# Side-chain preferences of a minibinder against an Lrp-family regulator

This site poses a problem of mixed chemistry. Hydrophobic side chains lie among acidic and basic ones, beside a strand whose exposed backbone can form hydrogen bonds. A binder must cover the nonpolar surface while compensating the polar groups for the water they lose.

The target was an Lrp-family DNA-binding transcriptional regulator from Pseudomonadota, and the binder was a 91-residue minibinder. All structures and binding outcomes described here were computed, and none was measured.

Target sequence: MNQKQIPSLDSIDRRLLDALQRDARAKMEGLAAEVGLSASAVQRRIVRLREAGVIVGERMVLDPRSTGHPITVIVELMLERERAALTDGLKRWLLAADEVQSAWGVTGETDFVLVVTAPDLESYERFTRRMMDDNEVIREFRSSIALNRLKHSLFVPVLDGPGN

Starting binder sequence: PINYVAPTVERLLAEDEDHDPEYREMLRSVLRLYDRNVARLRKIERRKLREAGGDEEERRRIIRKYEEYIKGVEAQALSSLKKLLEAKQAQ

A model of the two together, with the target as the first chain:
């Protein structure tokens, strides 16, 4: 499996990444003043960070309640043990399902952990029926209905990384 | 094997003096999800028992294993019901 080479991040890169994670619309002039570079130098660094795959994308972060999807469920999938190595179909299914906000293959007795959003519990239950019907490899699933969203962040703490 | 999930949901619904529709729907959802999991586990168990044929040691292993899986699904469902009650009582 080929891997994209990730360059070493210097202290300026890390400060720019930290600032942009806090405000993706920060102006280049403000960032430049903060790190002691010209705006064009900051922009070139950001372009290189995108090209290197350090910055993988930008997305609007939505409030699920405000958009009619107030139900969040943490889902654990346990696969039939003899078929656990045959997961390509399930992975493709999970990647295609808009209801699946995130999915991780994990260690331990659980095989996958998902975060699923839905407009109501009836819709969530229909989603689980579709998931189980389309993916015979799943032995069982556990649903933990989120009672509150205490914290849900994509932030990566980059200021104390190696190579400074 | 004793199923405690349905009686617990019935009791919690009867005890809900406010008739809180959101809470009641959550209780019913836990039961329906539990039932679907048990149905899937029983389906897989039946298939594995057919494949084992007359191999009595393998049949006993399958039965014990699926009893443990069902107990786990039941325990998680009961834990979910307990937490839903606790959250309602805190409001």

In the starting model, binder helix 2 ran from the target's helical patch at Leu121, Tyr124 and Glu125, past the strand containing Arg139 and Phe141, to the acidic loop residues Glu80 and Glu82. Binder helix 3 also met the strand. Each step below was compared with the baseline, meaning the best design up to that point.

## The interface rim and the aromatic patch

In step 1, tyrosine in place of Lys65 scored far below the baseline. The lysine, on binder helix 3, had only grazed target Arg81, yet the variant could not be placed reliably on the target. So marginal a contact did not explain the size of the loss.

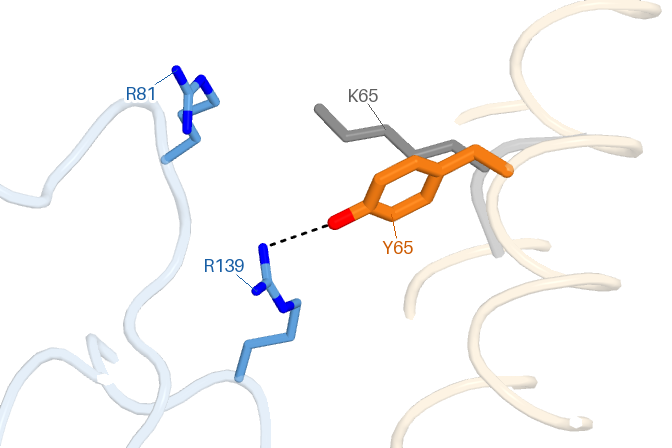
Tyrosine in place of binder Lys65 is shown near target Arg81 and Arg139, with the old side chain gray, the new one orange and target residues blue. Throughout, dashed lines are the polar contacts of just the one model drawn; a bond that most other predictions lack is treated as absent in the text.

Step 2 combined phenylalanine in place of Leu33, methionine in place of Leu41 and arginine in place of Lys83, and predicted affinity fell steeply. On binder helix 2, Leu33 had rested against target Tyr124, Glu125 and Phe141, and Leu41 against target Arg139 and Glu140. Lys83, on helix 3, had scarcely reached target Leu147. No dependable complex emerged, and the loss could not be assigned to any one edit.

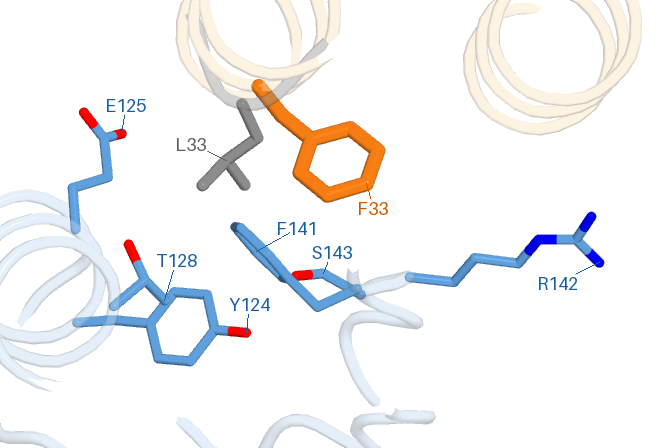
Phenylalanine in place of binder Leu33 is overlaid on the earlier design's pose, near target Tyr124, Glu125 and Phe141.

With histidine in place of Leu33, step 3 scored about level with the baseline and was not carried forward. The imidazole ring preserved the packing against target Tyr124 and Phe141 and hydrogen-bonded to target Glu125. Binder Asn37 and Arg40 gained packing along the strand, while binder Ser29 lost contact with target Leu121. Position 33 therefore appeared to accept a polar side chain that still covered the aromatic patch.

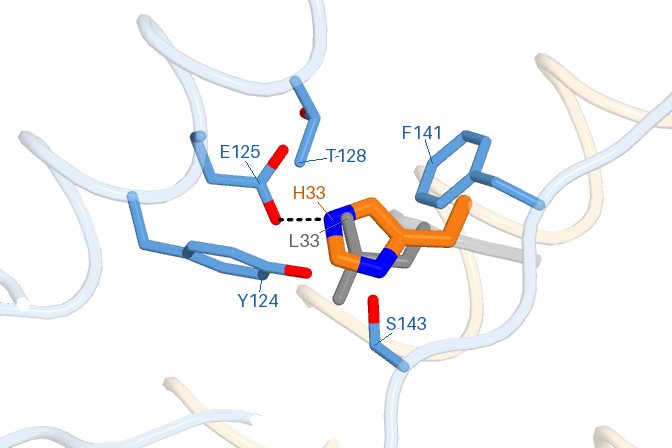
Histidine in place of binder Leu33 is shown with target Tyr124, Glu125 and Phe141.

## The middle of helix 2 and the target backbone

Alanine in place of Arg40, in step 4, was computed to be strongly unfavorable. The arginine had lain against target Met132 and hydrogen-bonded to the backbone of target Met132 and Ile138. A methyl group has neither that reach nor any hydrogen-bond donor, which probably explained why the variant had no well-defined binding mode.

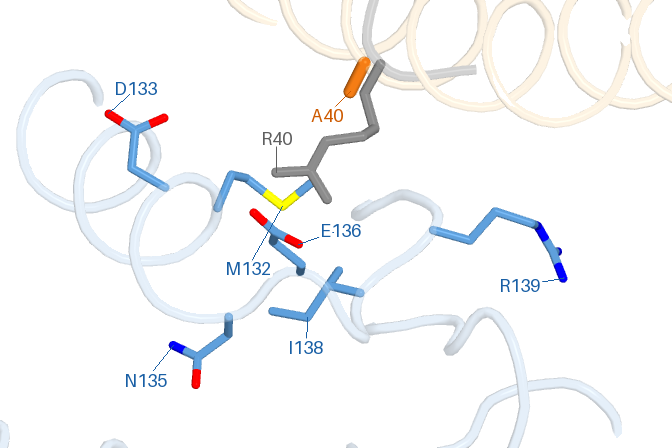
Alanine in place of binder Arg40 is shown with target Met132, Asp133 and Ile138.

In step 5, alanine in place of Leu41 made the modelled interaction much weaker. The leucine had packed against target Arg139 and Glu140, and without it the binder's placement became uncertain. Charged side chains have nonpolar stems, and alanine was likely too short to cover them.

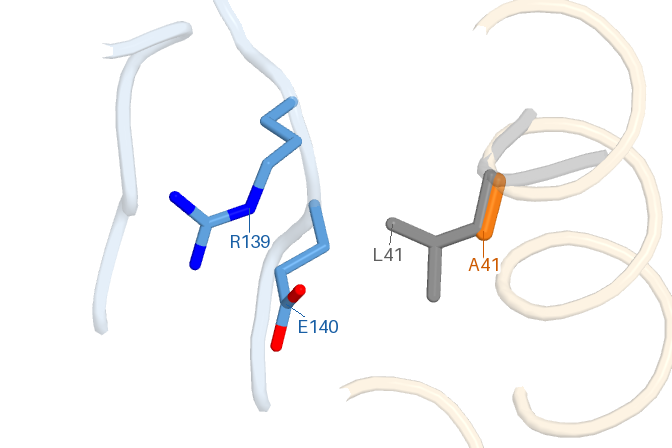
Alanine in place of binder Leu41 is superimposed on the earlier design's pose, beside target Arg139 and Glu140.

Step 6 put glutamine in place of Asn37 and scored far below the baseline. The asparagine had both packed against target Phe141 and hydrogen-bonded to its backbone, whereas the variant gave no trustworthy arrangement. Glutamine carries the same amide one methylene farther out. Because a strand backbone has little freedom to adjust, that extra length may have spoiled the hydrogen-bond geometry.

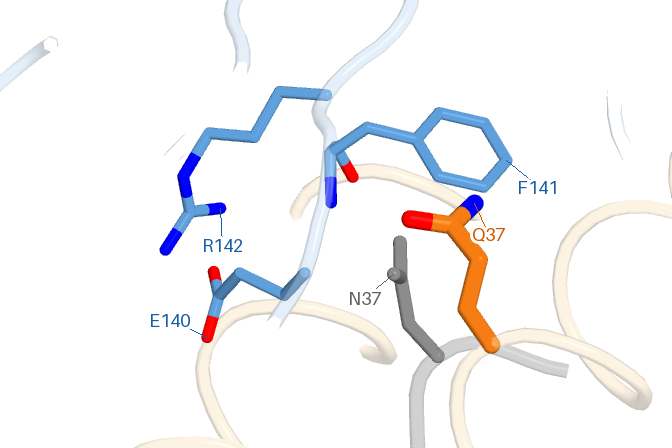
Glutamine in place of binder Asn37 is shown with target Glu140, Phe141 and Arg142.

## The acidic loop and target Arg139

Lysine in place of Arg47, in step 7, was computed to be unfavorable. The arginine, on binder helix 2, had formed a salt bridge with target Glu80 while lying near the positive charge of target Arg83. Lysine lost the bridge but stayed close to that charge. The shorter side chain seemed to keep the repulsion without the compensating attraction.

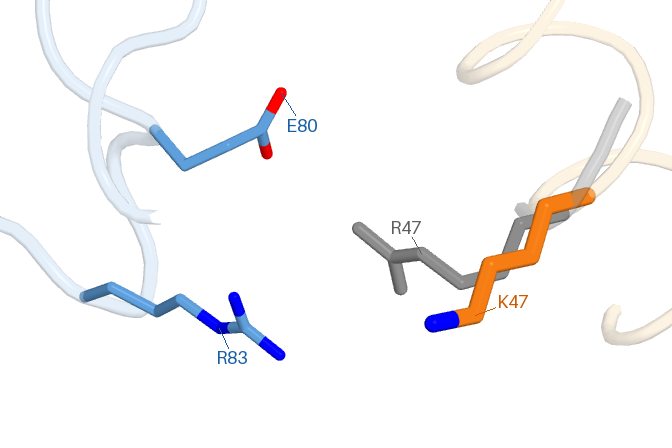
Lysine in place of binder Arg47 is shown with target Glu80 and Arg83.

Step 8 introduced arginine in place of Lys48, phenylalanine in place of Tyr69 and tyrosine in place of Leu84, and the modelled interaction became far weaker. Lys48, on binder helix 2, had formed salt bridges with target Glu80 and Glu82. On helix 3, Tyr69 had packed against and hydrogen-bonded to target Arg139, while Leu84 had just brushed target Leu147. The new complex was too uncertain to interpret, and the effects of the edits could not be separated.

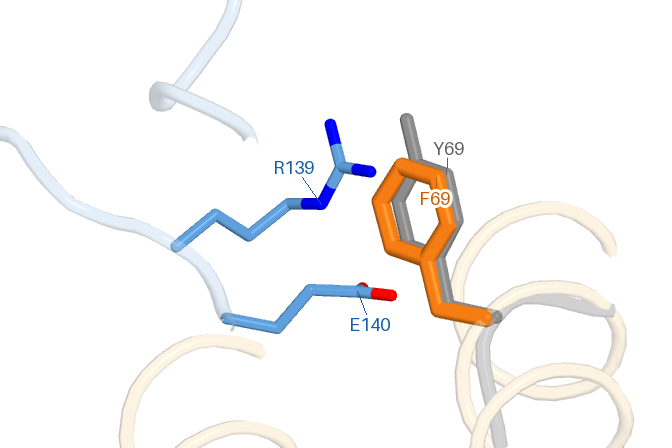
Phenylalanine in place of binder Tyr69 is overlaid on the earlier design's pose, beside target Arg139 and Glu140.

When step 9 tested phenylalanine in place of Tyr69 alone, predicted affinity fell. The ring still lay against target Arg139, but the hydrogen bond disappeared with the hydroxyl. Binder Arg36 also lost its hydrogen bond to target Thr128. A polar partner for target Arg139 thus appeared useful in this baseline, although the decline was smaller than in step 8.

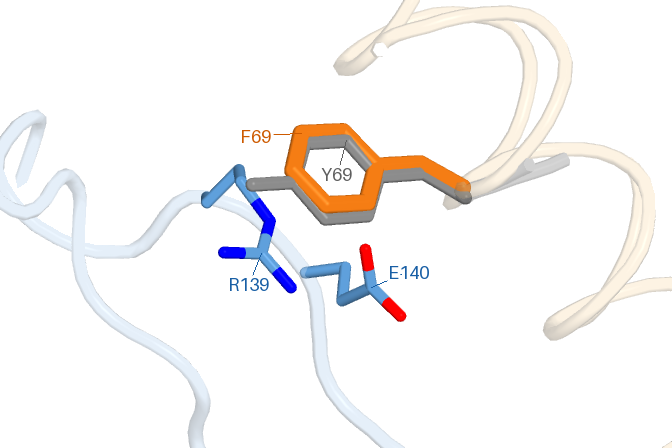
Phenylalanine in place of binder Tyr69 is shown with target Arg139 and Glu140.

Aspartate in place of Leu41, in step 10, scored far below the baseline. The leucine's packing against target Arg139 and Glu140 gave way to a complex that could not be modelled with confidence. As with alanine, lost nonpolar coverage was a plausible cause, perhaps compounded here by a negative charge near target Glu140.

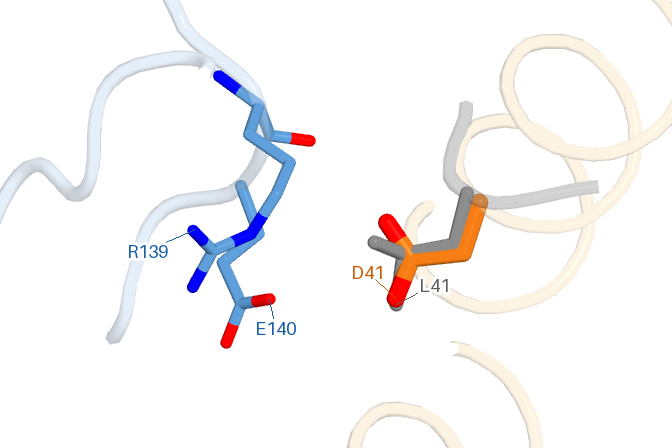
Aspartate in place of binder Leu41 is superimposed on the earlier design's pose, near target Arg139 and Glu140.

In step 11, aspartate in place of Tyr69 left predicted affinity about the same, and the tyrosine was retained. A salt bridge to target Arg139 replaced the ring packing and hydrogen bond. However, the carboxylate sat near target Glu140, and binder Lys65 now approached target Arg139, so repulsion may have offset the new attraction. Together with step 9, this suggested that a polar link mattered more here than an aromatic ring.

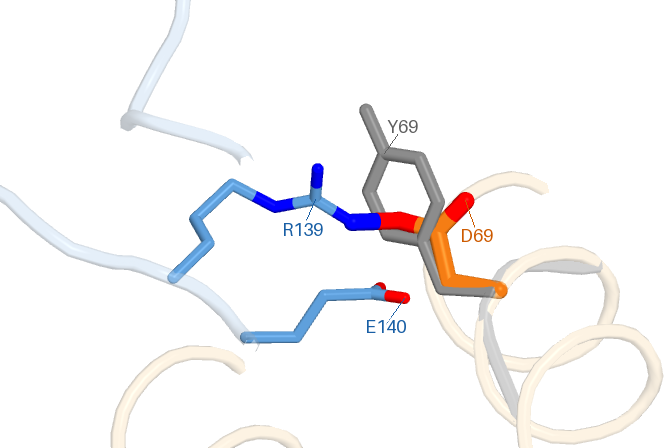
Aspartate in place of binder Tyr69 is shown with target Arg139 and Glu140.

Step 12 put lysine in place of Ile44, and predicted affinity rose. The isoleucine, on binder helix 2, had packed only against target Arg139. Lysine kept that contact, packed against target Glu80, formed salt bridges with target Glu80 and Glu136, and hydrogen-bonded to the latter's backbone. Binder Arg47 lost its own bridge to target Glu80, but the wider reach into the acidic loops apparently outweighed this. The Lys44 variant became the baseline.

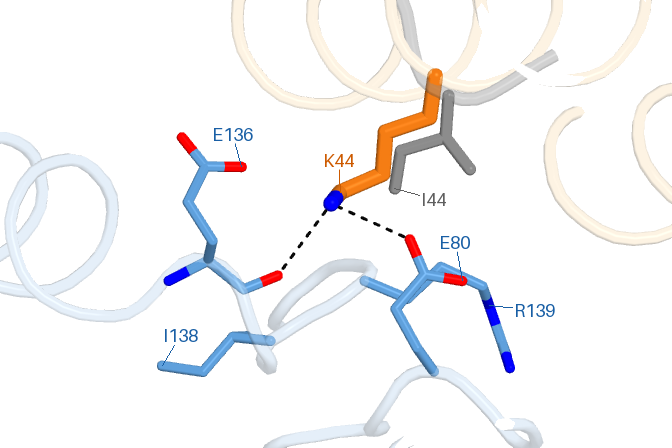
Lysine in place of binder Ile44 is shown with target Glu80, Glu136 and Arg139.

## The strand edge and its flanks

Glutamine in place of Val73, in step 13, was computed to be favorable and was carried forward. The valine, on binder helix 3, had made only glancing contact with target Glu140. Glutamine hydrogen-bonded to that residue and to the backbone of target Phe141, probably supplying the length and polarity that valine lacked.

Neighboring contacts shifted as well. Binder Gln76 gained a hydrogen bond to target Ser144, and binder Arg40 exchanged its backbone bonds at target Asn135 and Ile138 for a salt bridge with target Asp133. Binder Leu41 no longer packed against target Arg139.

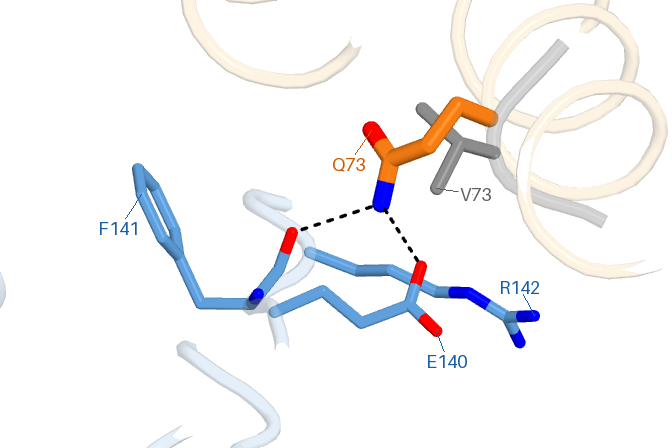
Glutamine in place of binder Val73 is shown with target Glu140, Phe141 and Arg142.

With tryptophan in place of Arg40, step 14 was computed to be roughly neutral, so the arginine stayed. Tryptophan gave up the salt bridge to target Asp133 but still covered target Met132, and it hydrogen-bonded to the backbone of target Ile138. Binder Leu41 and Lys44 regained packing against target Arg139 and Glu80, respectively. Set beside the earlier alanine result, this suggested that bulk and a hydrogen-bond donor counted for more than charge.

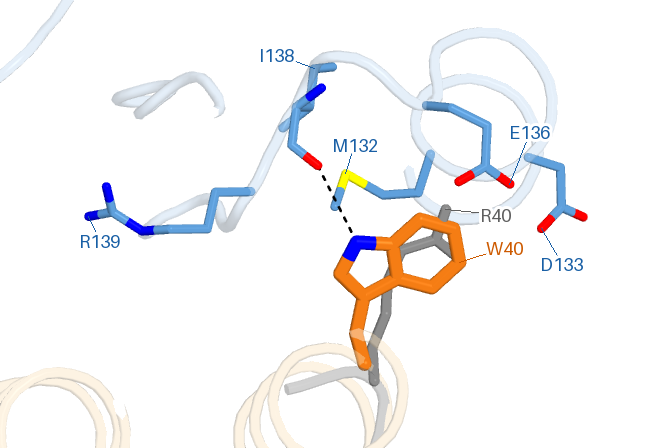
Tryptophan in place of binder Arg40 is shown with target Met132, Asp133 and Ile138.

In step 15, tyrosine in place of Lys44 scored on a par with the baseline and was not adopted. Tyrosine lost the salt bridge to target Glu80, but packed against target Glu80 and Arg139 and hydrogen-bonded to the backbone of target Glu136. Binder Arg40 switched from target Asp133 back to the backbone of target Asn135 and Ile138. A neutral side chain that reached the loops could apparently stand in for the charge.

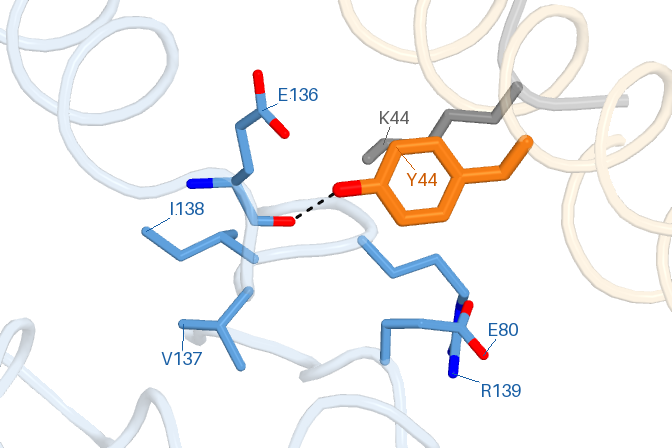
Tyrosine in place of binder Lys44 is shown with target Glu80, Glu136 and Arg139.

Step 16 combined isoleucine in place of Lys44, threonine in place of Tyr66 and histidine in place of Gln76, and the modelled interaction became stronger. All three edits entered the baseline. The restored Ile44 made no salt bridge but now packed against target Glu80 as well as Arg139. On binder helix 3, Tyr66 had skimmed target Glu80, whereas Thr66 had no persistent target contact.

Binder His76 kept the glutamine's packing against target Arg142 and its hydrogen bond to the backbone of target Ser143, but lost the bond to target Ser144. Binder Arg36 and Leu41 gained packing, and binder Arg40 traded target Asp133 for the backbone of target Ile138. These contacts did not clearly explain the gain, and no single edit could be credited.

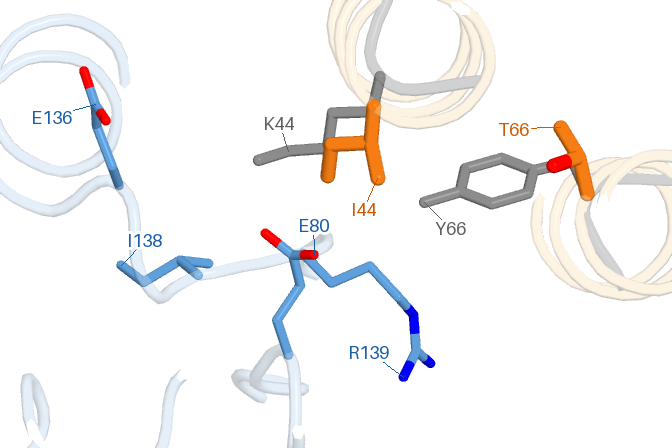
Isoleucine in place of binder Lys44 and threonine in place of binder Tyr66 are shown with target Glu80, Glu136 and Arg139.

Glutamate in place of Leu33, in step 17, left the modelled interaction essentially unchanged, and the leucine was kept. Glutamate gave up packing against target Tyr124 and Glu125, held on to target Phe141, and lay against target Ser143, hydrogen-bonding to its side chain and backbone. Binder Ser29, Arg36 and Ile44 lost contacts with target Leu121, the Glu125 backbone and Glu80, respectively. The new polar bonds may have balanced those losses.

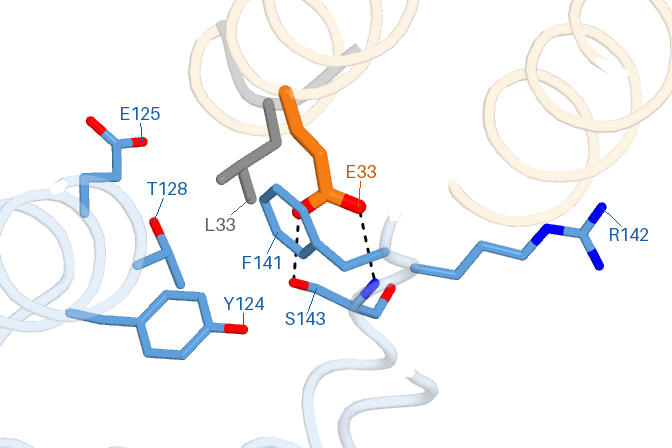
Glutamate in place of binder Leu33 is shown with target Tyr124, Glu125, Phe141 and Ser143.

## The whole interface

The best design came from step 16. It scored far above the start, and its interface was predicted with confidence. Because position 44 had returned to isoleucine, its net edits were threonine in place of Tyr66, glutamine in place of Val73 and histidine in place of Gln76.

Final binder sequence: PINYVAPTVERLLAEDEDHDPEYREMLRSVLRLYDRNVARLRKIERRKLREAGGDEEERRRIIRKTEEYIKGQEAHALSSLKKLLEAKQAQ

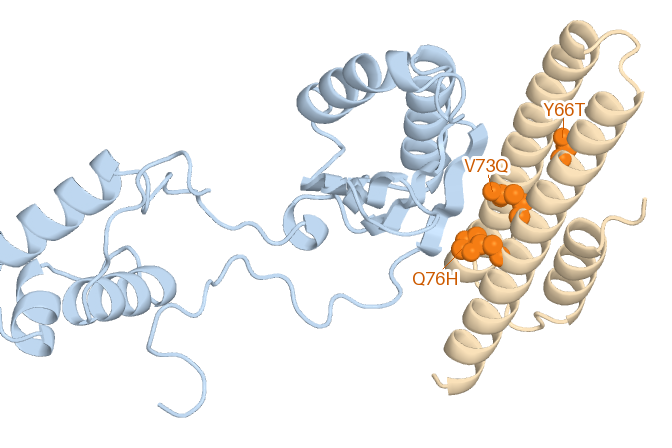
The final complex is shown with the target pale blue, the binder pale orange and the side chains that differ from the start as orange spheres.

The predictions favored a binder that hydrogen-bonded to the target's exposed backbone while covering the adjacent side chains. On binder helix 2, this meant the short amide of Asn37, a large hydrogen-bond donor such as arginine or tryptophan at 40, and the nonpolar bulk of Leu41. On helix 3, it meant glutamine at 73, accompanied by a polar residue at 76 that reached the backbone of target Ser143. Binder Arg47 and Lys48 complemented the acidic loop, although Lys48 was never varied alone.

Other binder positions allowed more choice. Leucine, histidine and glutamate all served at 33, and tyrosine or aspartate suited 69, although Tyr69 kept only its packing in the final model. At 44, the favored designs contacted both target Glu80 and Arg139, with or without a charge. The predictions argued against alanine at 40, alanine or aspartate at 41, and tyrosine at 65. They also disfavored seemingly conservative edits that altered the reach of a polar group or removed it: glutamine at 37, lysine at 47 and phenylalanine at 69.